Mutations in an antibody Fv against Escherichia coli SoxS

Target, the regulatory protein SoxS: SHQKIIQDLIAWIDEHIDQPLNIDVVAKKSGYSKWYLQRMFRTVTHQTLGDYIRQRRLLLAAVELRTTERPIFDIAMDLGYVSQQTFSRVFRRQFDRTPSDYRHRL

Starting Fv: VH: QVQLQQSGPRLVRPSQTLSLTCAISGDSITKSIILWSWIRQSPSRGLEWLGRTSYRSRWYNDYAVSVKSRITVNPDTSRNQFTLQLNSVTPEDTALYYCARGGYTIEGFYFDYWGQGTLVTVSS VL: QSALTQPASVSGSPGQSITISCTGTSSNIGGYNAVSWYQQHPDKAPKVLLYDVSKRASGVSSRFSGSKSGNTASLTISGLQAEDQADYHCSSAASVSKQVFGGGTKLTVL

A model of the two together, with the target as the first chain:
């Protein structure tokens, strides 16, 4: 079923989230076209595949912020953001806290 | 299904090194957003987090202040396991030792899978 | 010397509700929304009940609920059953990377 297909894909994404992972890679892994995969994913999860991957990668950043002392700039660059400012804005939108605030307090 | 299986000696003499192993099945030790931890339990101190290892492109370790001068947690990716080494043990290190998997959320982490426990006695 | 303070024991009768408190400081419970609760039956490993203060782990009955106010977190068990007789442990983030536990509470079902 579509639900089982998407649940299996989510498990695979979560296991590979710390590697270069984009929508084209995921579609190729799934064996479906990008368009059809997005339709199935939205039907099952009520969000786009790209939004899911972004949210999970931001959670990976959150782990880095709280478990290491790596500079926020380096974390942002590893996730492919063009600047720390852009990363901080996206992180705050997702989690209601800037990366610096998250790292040091609530 | 994730399972954590512990092994190691149950009796250790004072001043020696306590060494325990936690083998992981149903999950990968290099899975991101997971914190592989050691926790011990004694009647006098209850549960006490000792330290952890995690993989995010490289290995990161973090240890409790009370033991950080004596502890090492080592991952072994080829065997999908991680070890605890606690040097220079005293009878105060007698405890029931657990390995545990730490799942992470934006708020923090929690221990969703635990090994079976290994009672380690430190005495002459 | 537990970082978080729990009552040593609580008791209740089947069908009643009970609450177990877990008190820390602004450096742990007060500063983070990262409280978790674990149930431990005799001779068994702990099992997670709640995380992030109030979220239930997979497969955990809705009879278990959690909250926090200031520096105190609470676990409430409604509709007590004999199988709920166990030790209960709270845990919290204590700094950016550290975890602390309470001393544990023995729940007796009368």
């Amino acid at each position: 079923s579509h639900q089982k297909i998407i649940q299996d894909l989510i498990a695979w994404i979560d296991e590979h989230i710390d590697q270069p992972l984009n929508i084209d890679v995921v579609a190729k892994k799934s064996g479906y076209s990008k368009w059809y995969l997005q339709r199935m994913f939205r039907t099952v999860t009520h969000q786009t595949l790209g939004d899911y991957i972004r949210q999970r990668r931001l959670l990976l950043a959150a782990v880095e912020l709280r478990t290491t002392e790596r500079p926020i700039f380096d974390i942002a660059m590893d996730l492919g953001y063009v600047s720390q400012q852009t990363f901080s804005r996206v992180f705050r939108r997702q989690f209601d806290r800037t990366p610096s605030d998250y790292r040091h307090r609530l | 299904q994730v399972q954590l299986q512990q092994s190691g000696p149950r009796l250790v003499r004072p001043s020696q090194t306590l060494s325990l192993t936690c083998a992981i099945s149903g999950d990968s030790i290099t899975k991101s957003i997971i914190l592989w931890s050691w926790i011990r339990q004694s009647p006098s101190r209850g549960l006490e987090w000792l330290g952890r290892t995690s993989y995010r492109s490289r290995w990161y370790n973090d240890y409790a202040v009370s033991v950080k001068s004596r502890i090492t947690v080592n991952p072994d990716t080829s065997r999908n396991q991680f070890t605890l080494q606690l040097n220079s043990v005293t009878p105060e290190d007698t405890a029931l030792y657990y390995c545990a998997r730490g799942g992470y959320t934006i708020e923090g982490f929690y221990f969703d899978y635990w090994g079976q426990g290994t009672l380690v006695t430190v005495s002459s | 010397q537990s970082a978080l303070t729990q009552p040593a024991s609580v008791s209740g009768s089947p069908g009643q509700s009970i609450t177990i408190s877990c008190t820390g400081t602004s450096s742990n419970i007060g500063g983070y929304n990262a409280v978790s609760w674990y149930q431990q039956h005799p001779d068994k490993a702990p099992k997670v009940l709640l995380y992030d203060v109030s979220k239930r782990a997979s497969g955990v009955s809705s009879r278990f609920s959690g909250s926090k106010s200031g520096n105190t977190a609470s676990l409430t068990i409604s509709g007590l059953q004999a199988e709920d007789q166990a030790d209960y442990h709270c845990s919290s983030a204590a700094s950016v990377s550290k975890q602390v536990f309470g001393g544990g509470t023995k729940l007796t079902v009368l």

The site centres on a SoxS helix carrying hydrophobic L59, L60, A62 and V63, then polar E64, R66 and T67. The starting Fv also reaches loop residues D18, T68 and R70, along with F95, R97 and Y102. Target residues have no prefix; binder residues take H: (heavy) or L: (light) and are numbered sequentially along each chain. All structures and outcomes here are computed rather than measured, so real binding may differ. Each variant is built on and compared with the working design, the best so far.

1. L:V96P replaces a CDR-L3 valine that rests against R66. The modelled interface is plausibly more stable, and this becomes the working design. Proline keeps the same contact, so the benefit may come from its ring restricting the loop backbone.

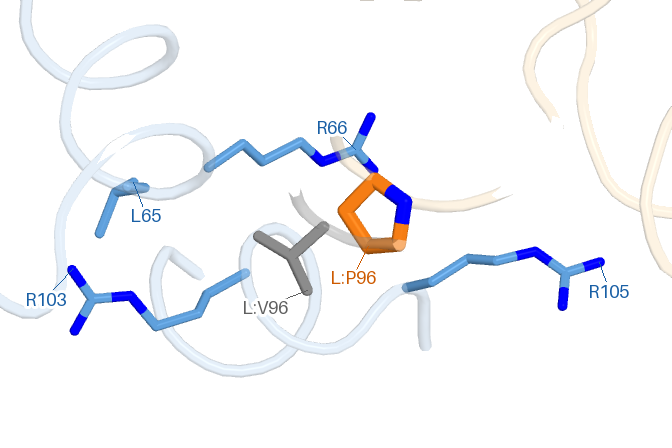
L:V96P beside R66 and R103, with the old side chain gray, the new one orange and target residues blue. The close-ups each come from a single predicted structure, whose polar contacts are dashed; the text counts only contacts that most of the models share.

2. H:T105G and L:S97L change a threonine grazing L59 and Y102 and a serine grazing R66. The pair is predicted to render the binder far less potent and is dropped. No reliable pose emerges. Glycine may loosen CDR-H3, or leucine may crowd CDR-L3, but the effects cannot be separated.

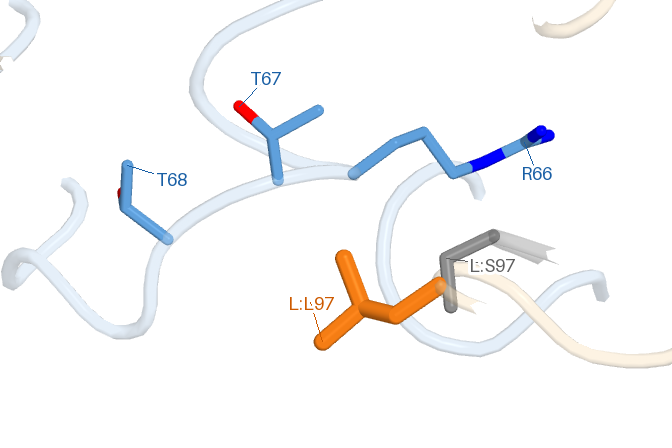
L:S97L with R66, T67 and T68.

3. H:Y104A removes a CDR-H3 tyrosine that lies against L59, A62 and V63 and hydrogen-bonds to Y102. Checked in silico, it looks like a wash and is not kept. Alanine only brushes L59 and V63. A new H:S32 hydrogen bond to the D14 backbone and an H:R56 salt bridge with D18 may compensate.

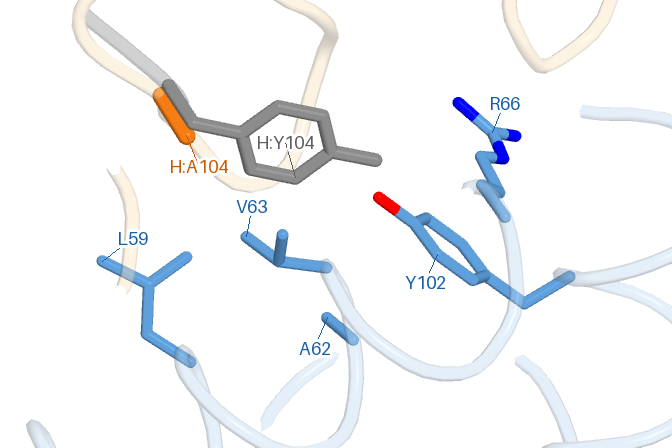
H:Y104A with L59, A62, V63 and Y102.

4. H:I33L, H:L35F and H:S54Y alter a CDR-H1 isoleucine on L59, L60 and V63, a leucine skimming T67, and a CDR-H2 serine without a lasting contact. Predicted recognition is about equal to that of the working design, which stays. The Fv binds in a different pose, with H:L33 on D18, H:F35 on T68, and H:Y54 on T68 and R70. Aromatic packing on the loop may offset what H:33 loses on the helix.

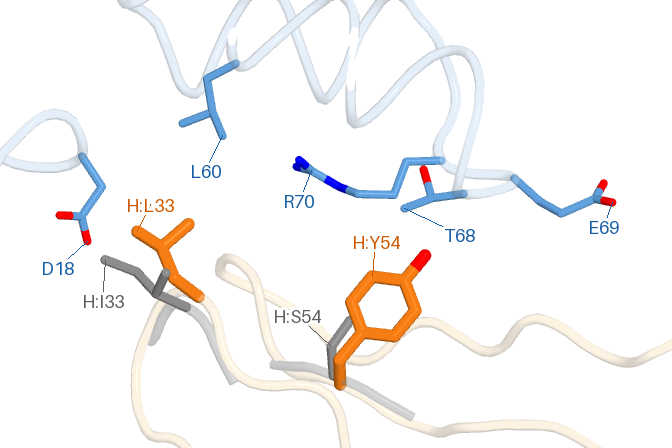
H:I33L and H:S54Y with D18, L60, T68 and R70, the old binder overlaid on the new pose.

5. H:I33L and H:L35F again replace the isoleucine on L59, L60 and V63 and the leucine near T67. Against the working design, the pair lowers predicted affinity and is dropped. The pose shifts, placing H:L33 on L60 and E64 and H:F35 on T67 and T68, while H:Y104 leaves L59. Variant 4 differs only by H:S54Y, so that tyrosine appears to help in this background.

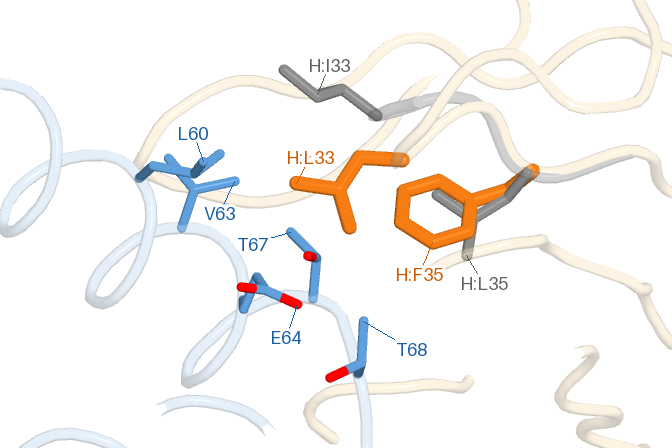
H:I33L and H:L35F with L60, E64, T67 and T68, the old binder overlaid on the new pose.

6. H:I33L, H:Y104A and H:I106L change both residues covering L59 and V63, plus a CDR-H3 isoleucine on F95 and Y102. On this prediction, binding would be far weaker, and the set is dropped. The Fv cannot be placed with confidence. Changing these hydrophobic contacts together may leave too little to anchor it.

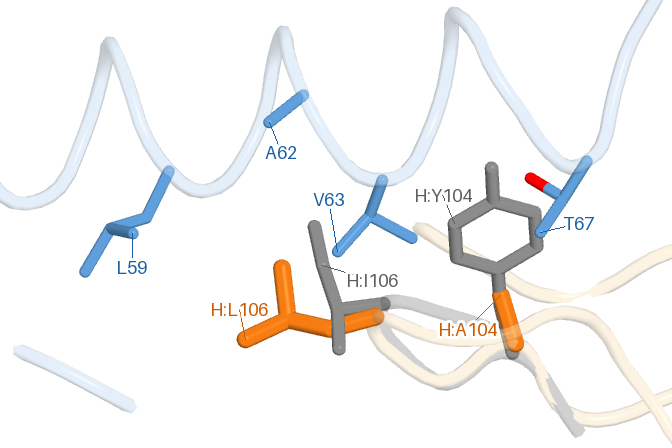
H:I106L and H:Y104A with L59, A62, V63 and T67, the old binder overlaid on the new pose.

7. H:L35F, H:Y104A and L:G31R replace the leucine near T67, the tyrosine on L59, A62 and V63, and a CDR-L1 glycine grazing R105. The computed interface is plausibly more stable, and all three enter the working design. In a shifted pose, H:F35 covers T67 and T68, and the L:R31 backbone hydrogen-bonds to R105. H:R52 gains a hydrogen bond to the T67 backbone, and H:S57 to D78. Removing the bulky tyrosine may let CDR-H2 settle against the target, though no mutation earns the credit alone.

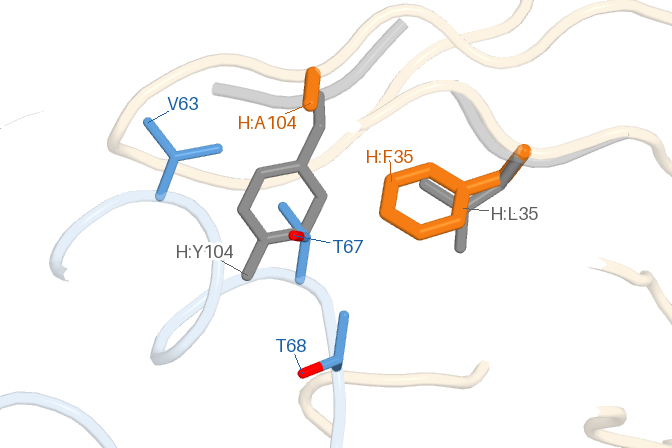
H:Y104A and H:L35F with V63, T67 and T68, the old binder overlaid on the new pose.

8. H:G108W and L:P96Y replace a CDR-H3 glycine lightly touching R66 and T67 and the proline, now on T68 and E69. They render the binder less potent in the model and are dropped. Tryptophan lies against R66 and T67, but tyrosine finds no stable partner, and a shift in pose takes H:I33 off V63 and H:F35 off T68. The added bulk may displace existing packing.

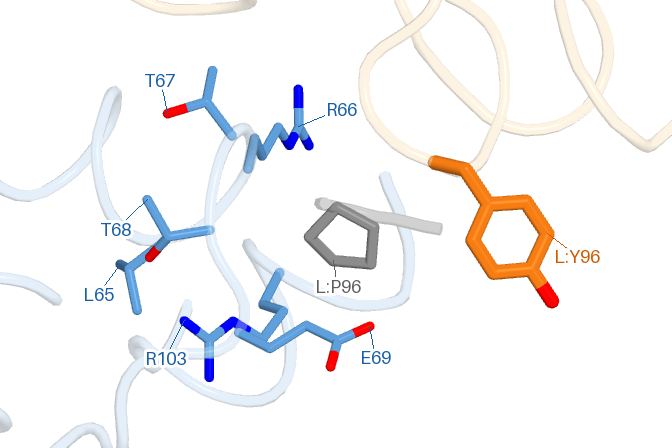
L:P96Y with R66, T68, E69 and R103.

9. L:R31E and L:P96N change the arginine whose backbone bonds to R105 and the proline on T68 and E69. In silico this looks like a large downgrade, and neither is kept. Asparagine hydrogen-bonds to the L65 and T68 backbones, but L:E31 only grazes R105, and L:S95 and L:S97 lose their hydrogen bonds to E69. Acidic H:D62 also nears E69. These costs may outweigh the new bonds.

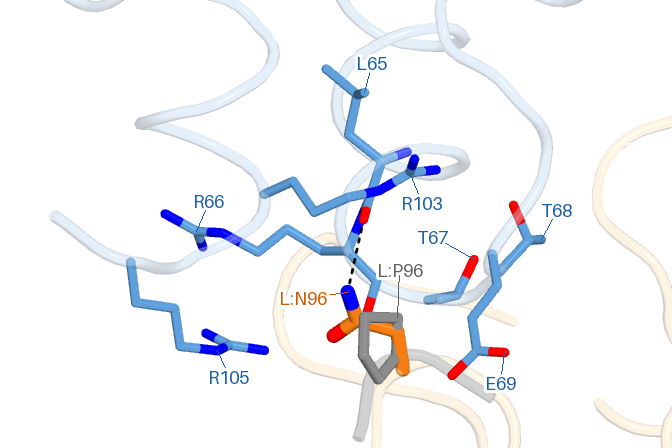
L:P96N with L65, R66, T67, T68 and E69.

10. H:I33L and H:S54Y replace the isoleucine, now on L60, V63 and E64, and the serine that still lacks a partner. Predicted recognition is slightly improved, and both join the working design. Leucine holds L60 and V63, while tyrosine adds packing on T68 and R70. A broad ring suits arginine's long side chain and is the likelier contributor, given variants 4 and 5, but is not isolated here.

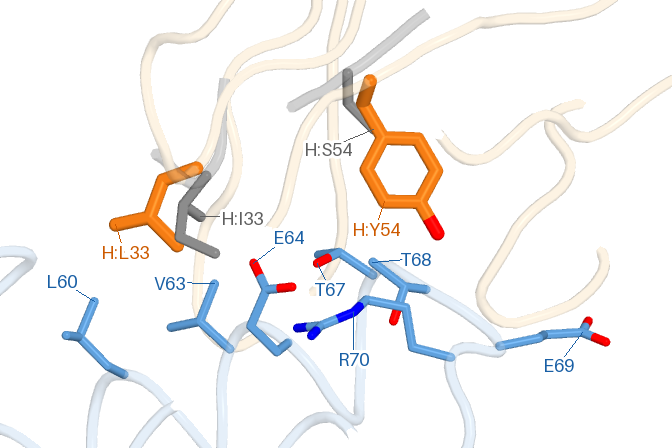
H:I33L and H:S54Y with L60, V63, T68 and R70.

11. L:P96E replaces the proline, which now sits against E69 and R103. Relative to the working design, it lowers expected affinity and is dropped. Glutamate still touches E69, bringing negative charges together. Repulsion and a less constrained backbone are both plausible costs.

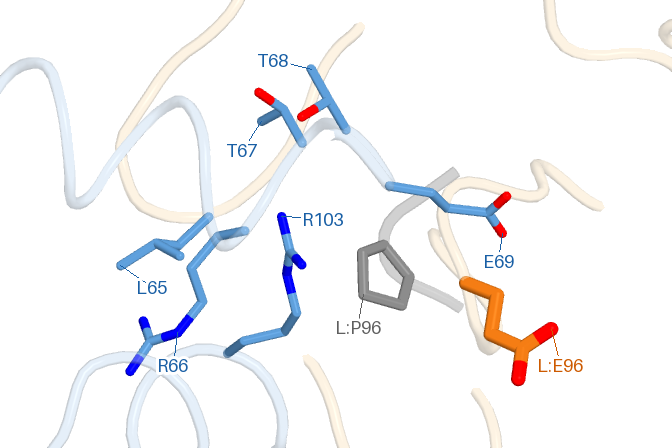
L:P96E with T68, E69 and R103.

12. L:Y32G, L:P96V and L:S97L change a CDR-L1 tyrosine on R105, the proline on E69 and R103, and the serine on E69. On this prediction, binding would be weaker, so the working design stands. Valine and leucine both reach E69, but the proline's R103 contact is gone and glycine scarcely meets R105. Lost packing on these arginines, or looser loops, may be responsible.

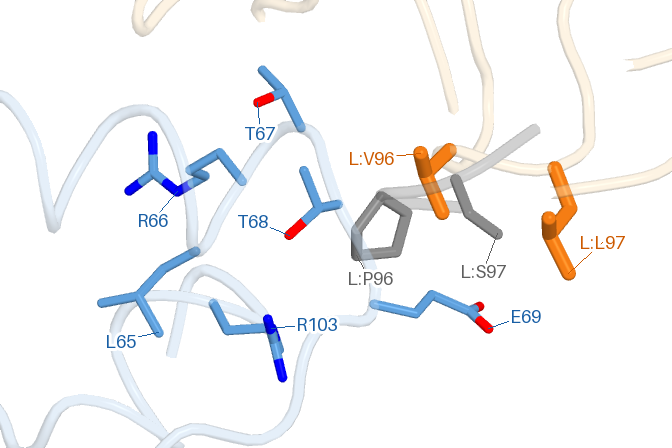
L:P96V and L:S97L with T67, T68, E69 and R103.

13. H:F35A, H:F109Q and L:N33D alter the ring on T67 and T68, a CDR-H3 ring skimming T67, and a CDR-L1 asparagine skimming R105. The modelled interface is plausibly as stable as before, and none is kept. Alanine loses contact, and the other two stay peripheral. The H:F35 ring seems dispensable here, perhaps because H:Y54 also covers T68.

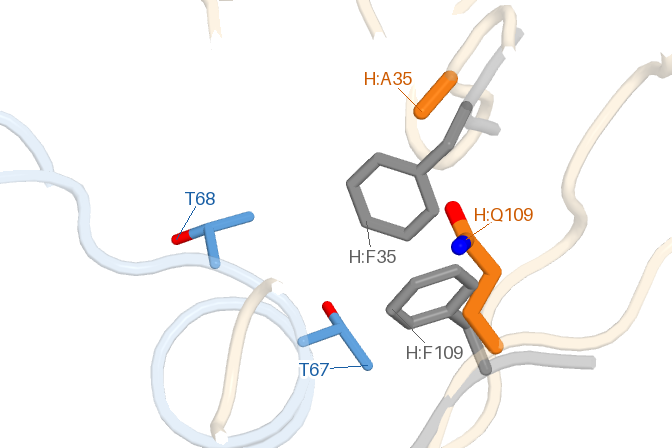
H:F35A and H:F109Q with T67 and T68.

14. H:Y60Q replaces a CDR-H2 tyrosine that lies along R70 and hydrogen-bonds to R70 and D74. It leaves predicted potency about the same and is not adopted. Glutamine only brushes R70, and H:R58 loses its salt bridge with D74. The contacts do not explain why this costs so little.

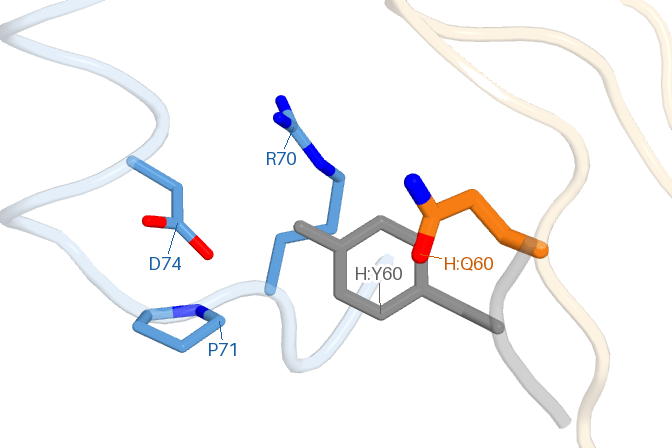
H:Y60Q with R70, P71 and D74.

15. H:I106L changes the isoleucine that now touches A62 and Y102 and bonds through its backbone to R66. The in silico check shows little difference, and isoleucine stays. Leucine keeps the backbone bond and covers L59, A62 and V63, apparently an even hydrophobic trade. This variant carries every mutation of variant 6, so their effect evidently depends on the surrounding residues.

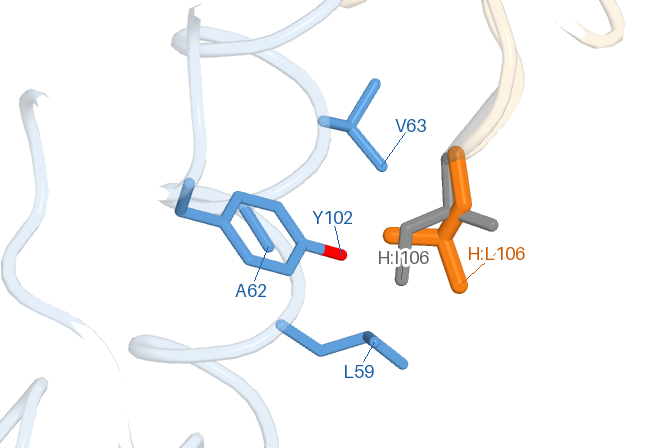
H:I106L with L59, A62, V63 and Y102.

16. H:R56H replaces a CDR-H2 arginine that forms a salt bridge with E64 and lies against like-charged R70. Computed recognition is slightly poorer, and arginine stays. Histidine touches both residues but offers E64 a hydrogen bond in place of the salt bridge, and H:R58 and H:Y60 lose their bonds to D74. Weaker charge pairing with E64 is a likely cause, since histidine is mostly neutral.

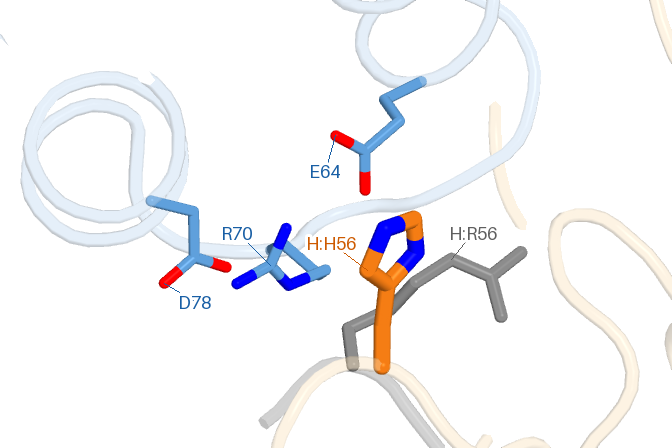
H:R56H with E64, R70 and D78.

17. H:F35Q, H:F109H and L:Y32W change the ring on T67 and T68, the ring near T67, and the tyrosine on R105. Predicted affinity stays near baseline, and the set is not kept. Glutamine and histidine graze T67, while tryptophan preserves the R105 packing. Either aromatic face seems able to support that arginine.

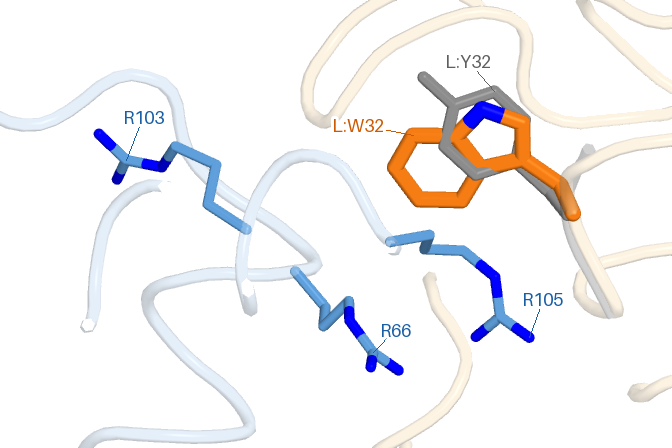
L:Y32W with R66, R103 and R105.

18. H:Y60A truncates the tyrosine bonded to R70 and D74. On this prediction, binding would be about the same, and the working design is unchanged. Alanine makes no lasting contact, and H:Y54 comes off R70. With variant 14, this suggests that H:Y60 adds little net stability, perhaps because water satisfies its polar partners equally well.

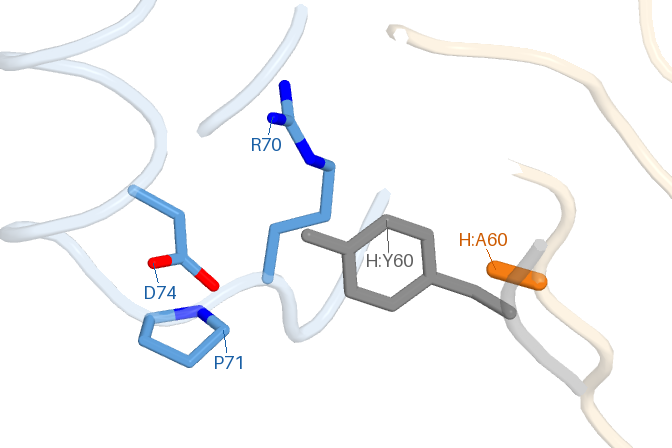
H:Y60A with R70, P71 and D74.

19. H:F35A and H:F109L replace the phenylalanine on T67 and T68 and the one just reaching T67. The computed interface is plausibly as stable as before, and neither is adopted. Alanine again loses contact, while leucine settles against T67 and may make up part of the loss.

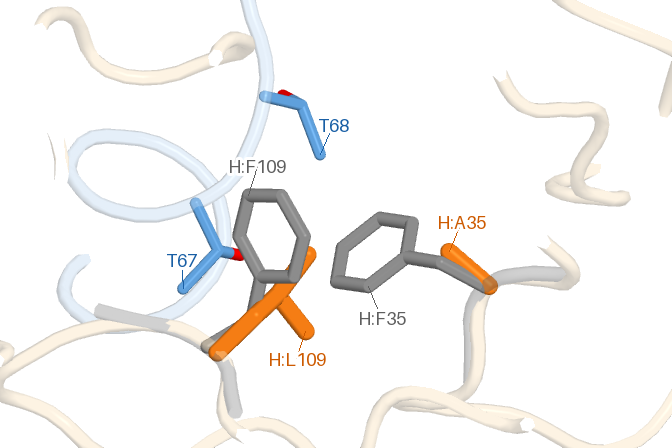
H:F35A and H:F109L with T67 and T68.

The best design overall is variant 10, carrying H:I33L, H:L35F, H:S54Y, H:Y104A, L:G31R and L:V96P. It is predicted to bind far better than the start, with moderate confidence in the modelled interface.

Final Fv: VH: QVQLQQSGPRLVRPSQTLSLTCAISGDSITKSLIFWSWIRQSPSRGLEWLGRTYYRSRWYNDYAVSVKSRITVNPDTSRNQFTLQLNSVTPEDTALYYCARGGATIEGFYFDYWGQGTLVTVSS VL: QSALTQPASVSGSPGQSITISCTGTSSNIGRYNAVSWYQQHPDKAPKVLLYDVSKRASGVSSRFSGSKSGNTASLTISGLQAEDQADYHCSSAASPSKQVFGGGTKLTVL

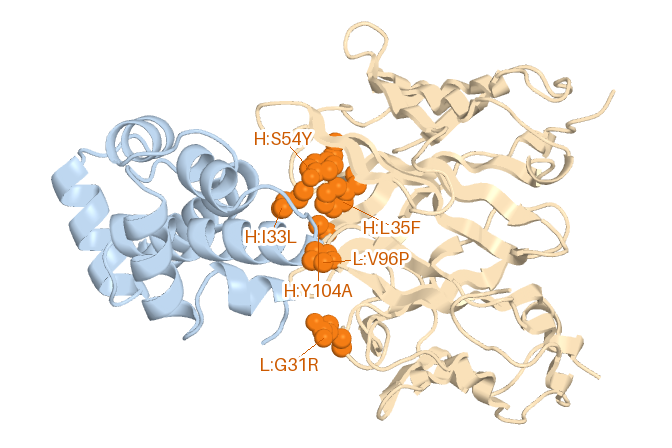
The final complex, with SoxS pale blue, the Fv pale orange and side chains that differ from the start as orange spheres.

The predictions favor a binder that covers both the hydrophobic helix and the loop after it. Aliphatic side chains suit the helix: leucine at H:33 on L60 and V63, and isoleucine or leucine at H:106 near A62. Tyrosine at H:54 suits T68 and R70, and arginine at H:56 is slightly preferred to histidine opposite E64. In this pose, alanine suffices at H:104, while H:R52 and H:S57 supply hydrogen bonds whose worth is untested. On the light chain, the predictions favor proline at L:96 beside E69 and R103, and an aromatic ring at L:32 against R105. Arginine at L:31 is supported only in combination.

H:35, H:60 and H:109 tolerate smaller or polar side chains in the final background, so a visible contact need not carry the interface. The predictions argue against an acid at L:96, and every variant that gives up this proline fares worse. Glycine at H:105 or L:32, tryptophan at H:108, glutamate at L:31 and leucine at L:97 also warrant caution, although each appears only alongside other mutations.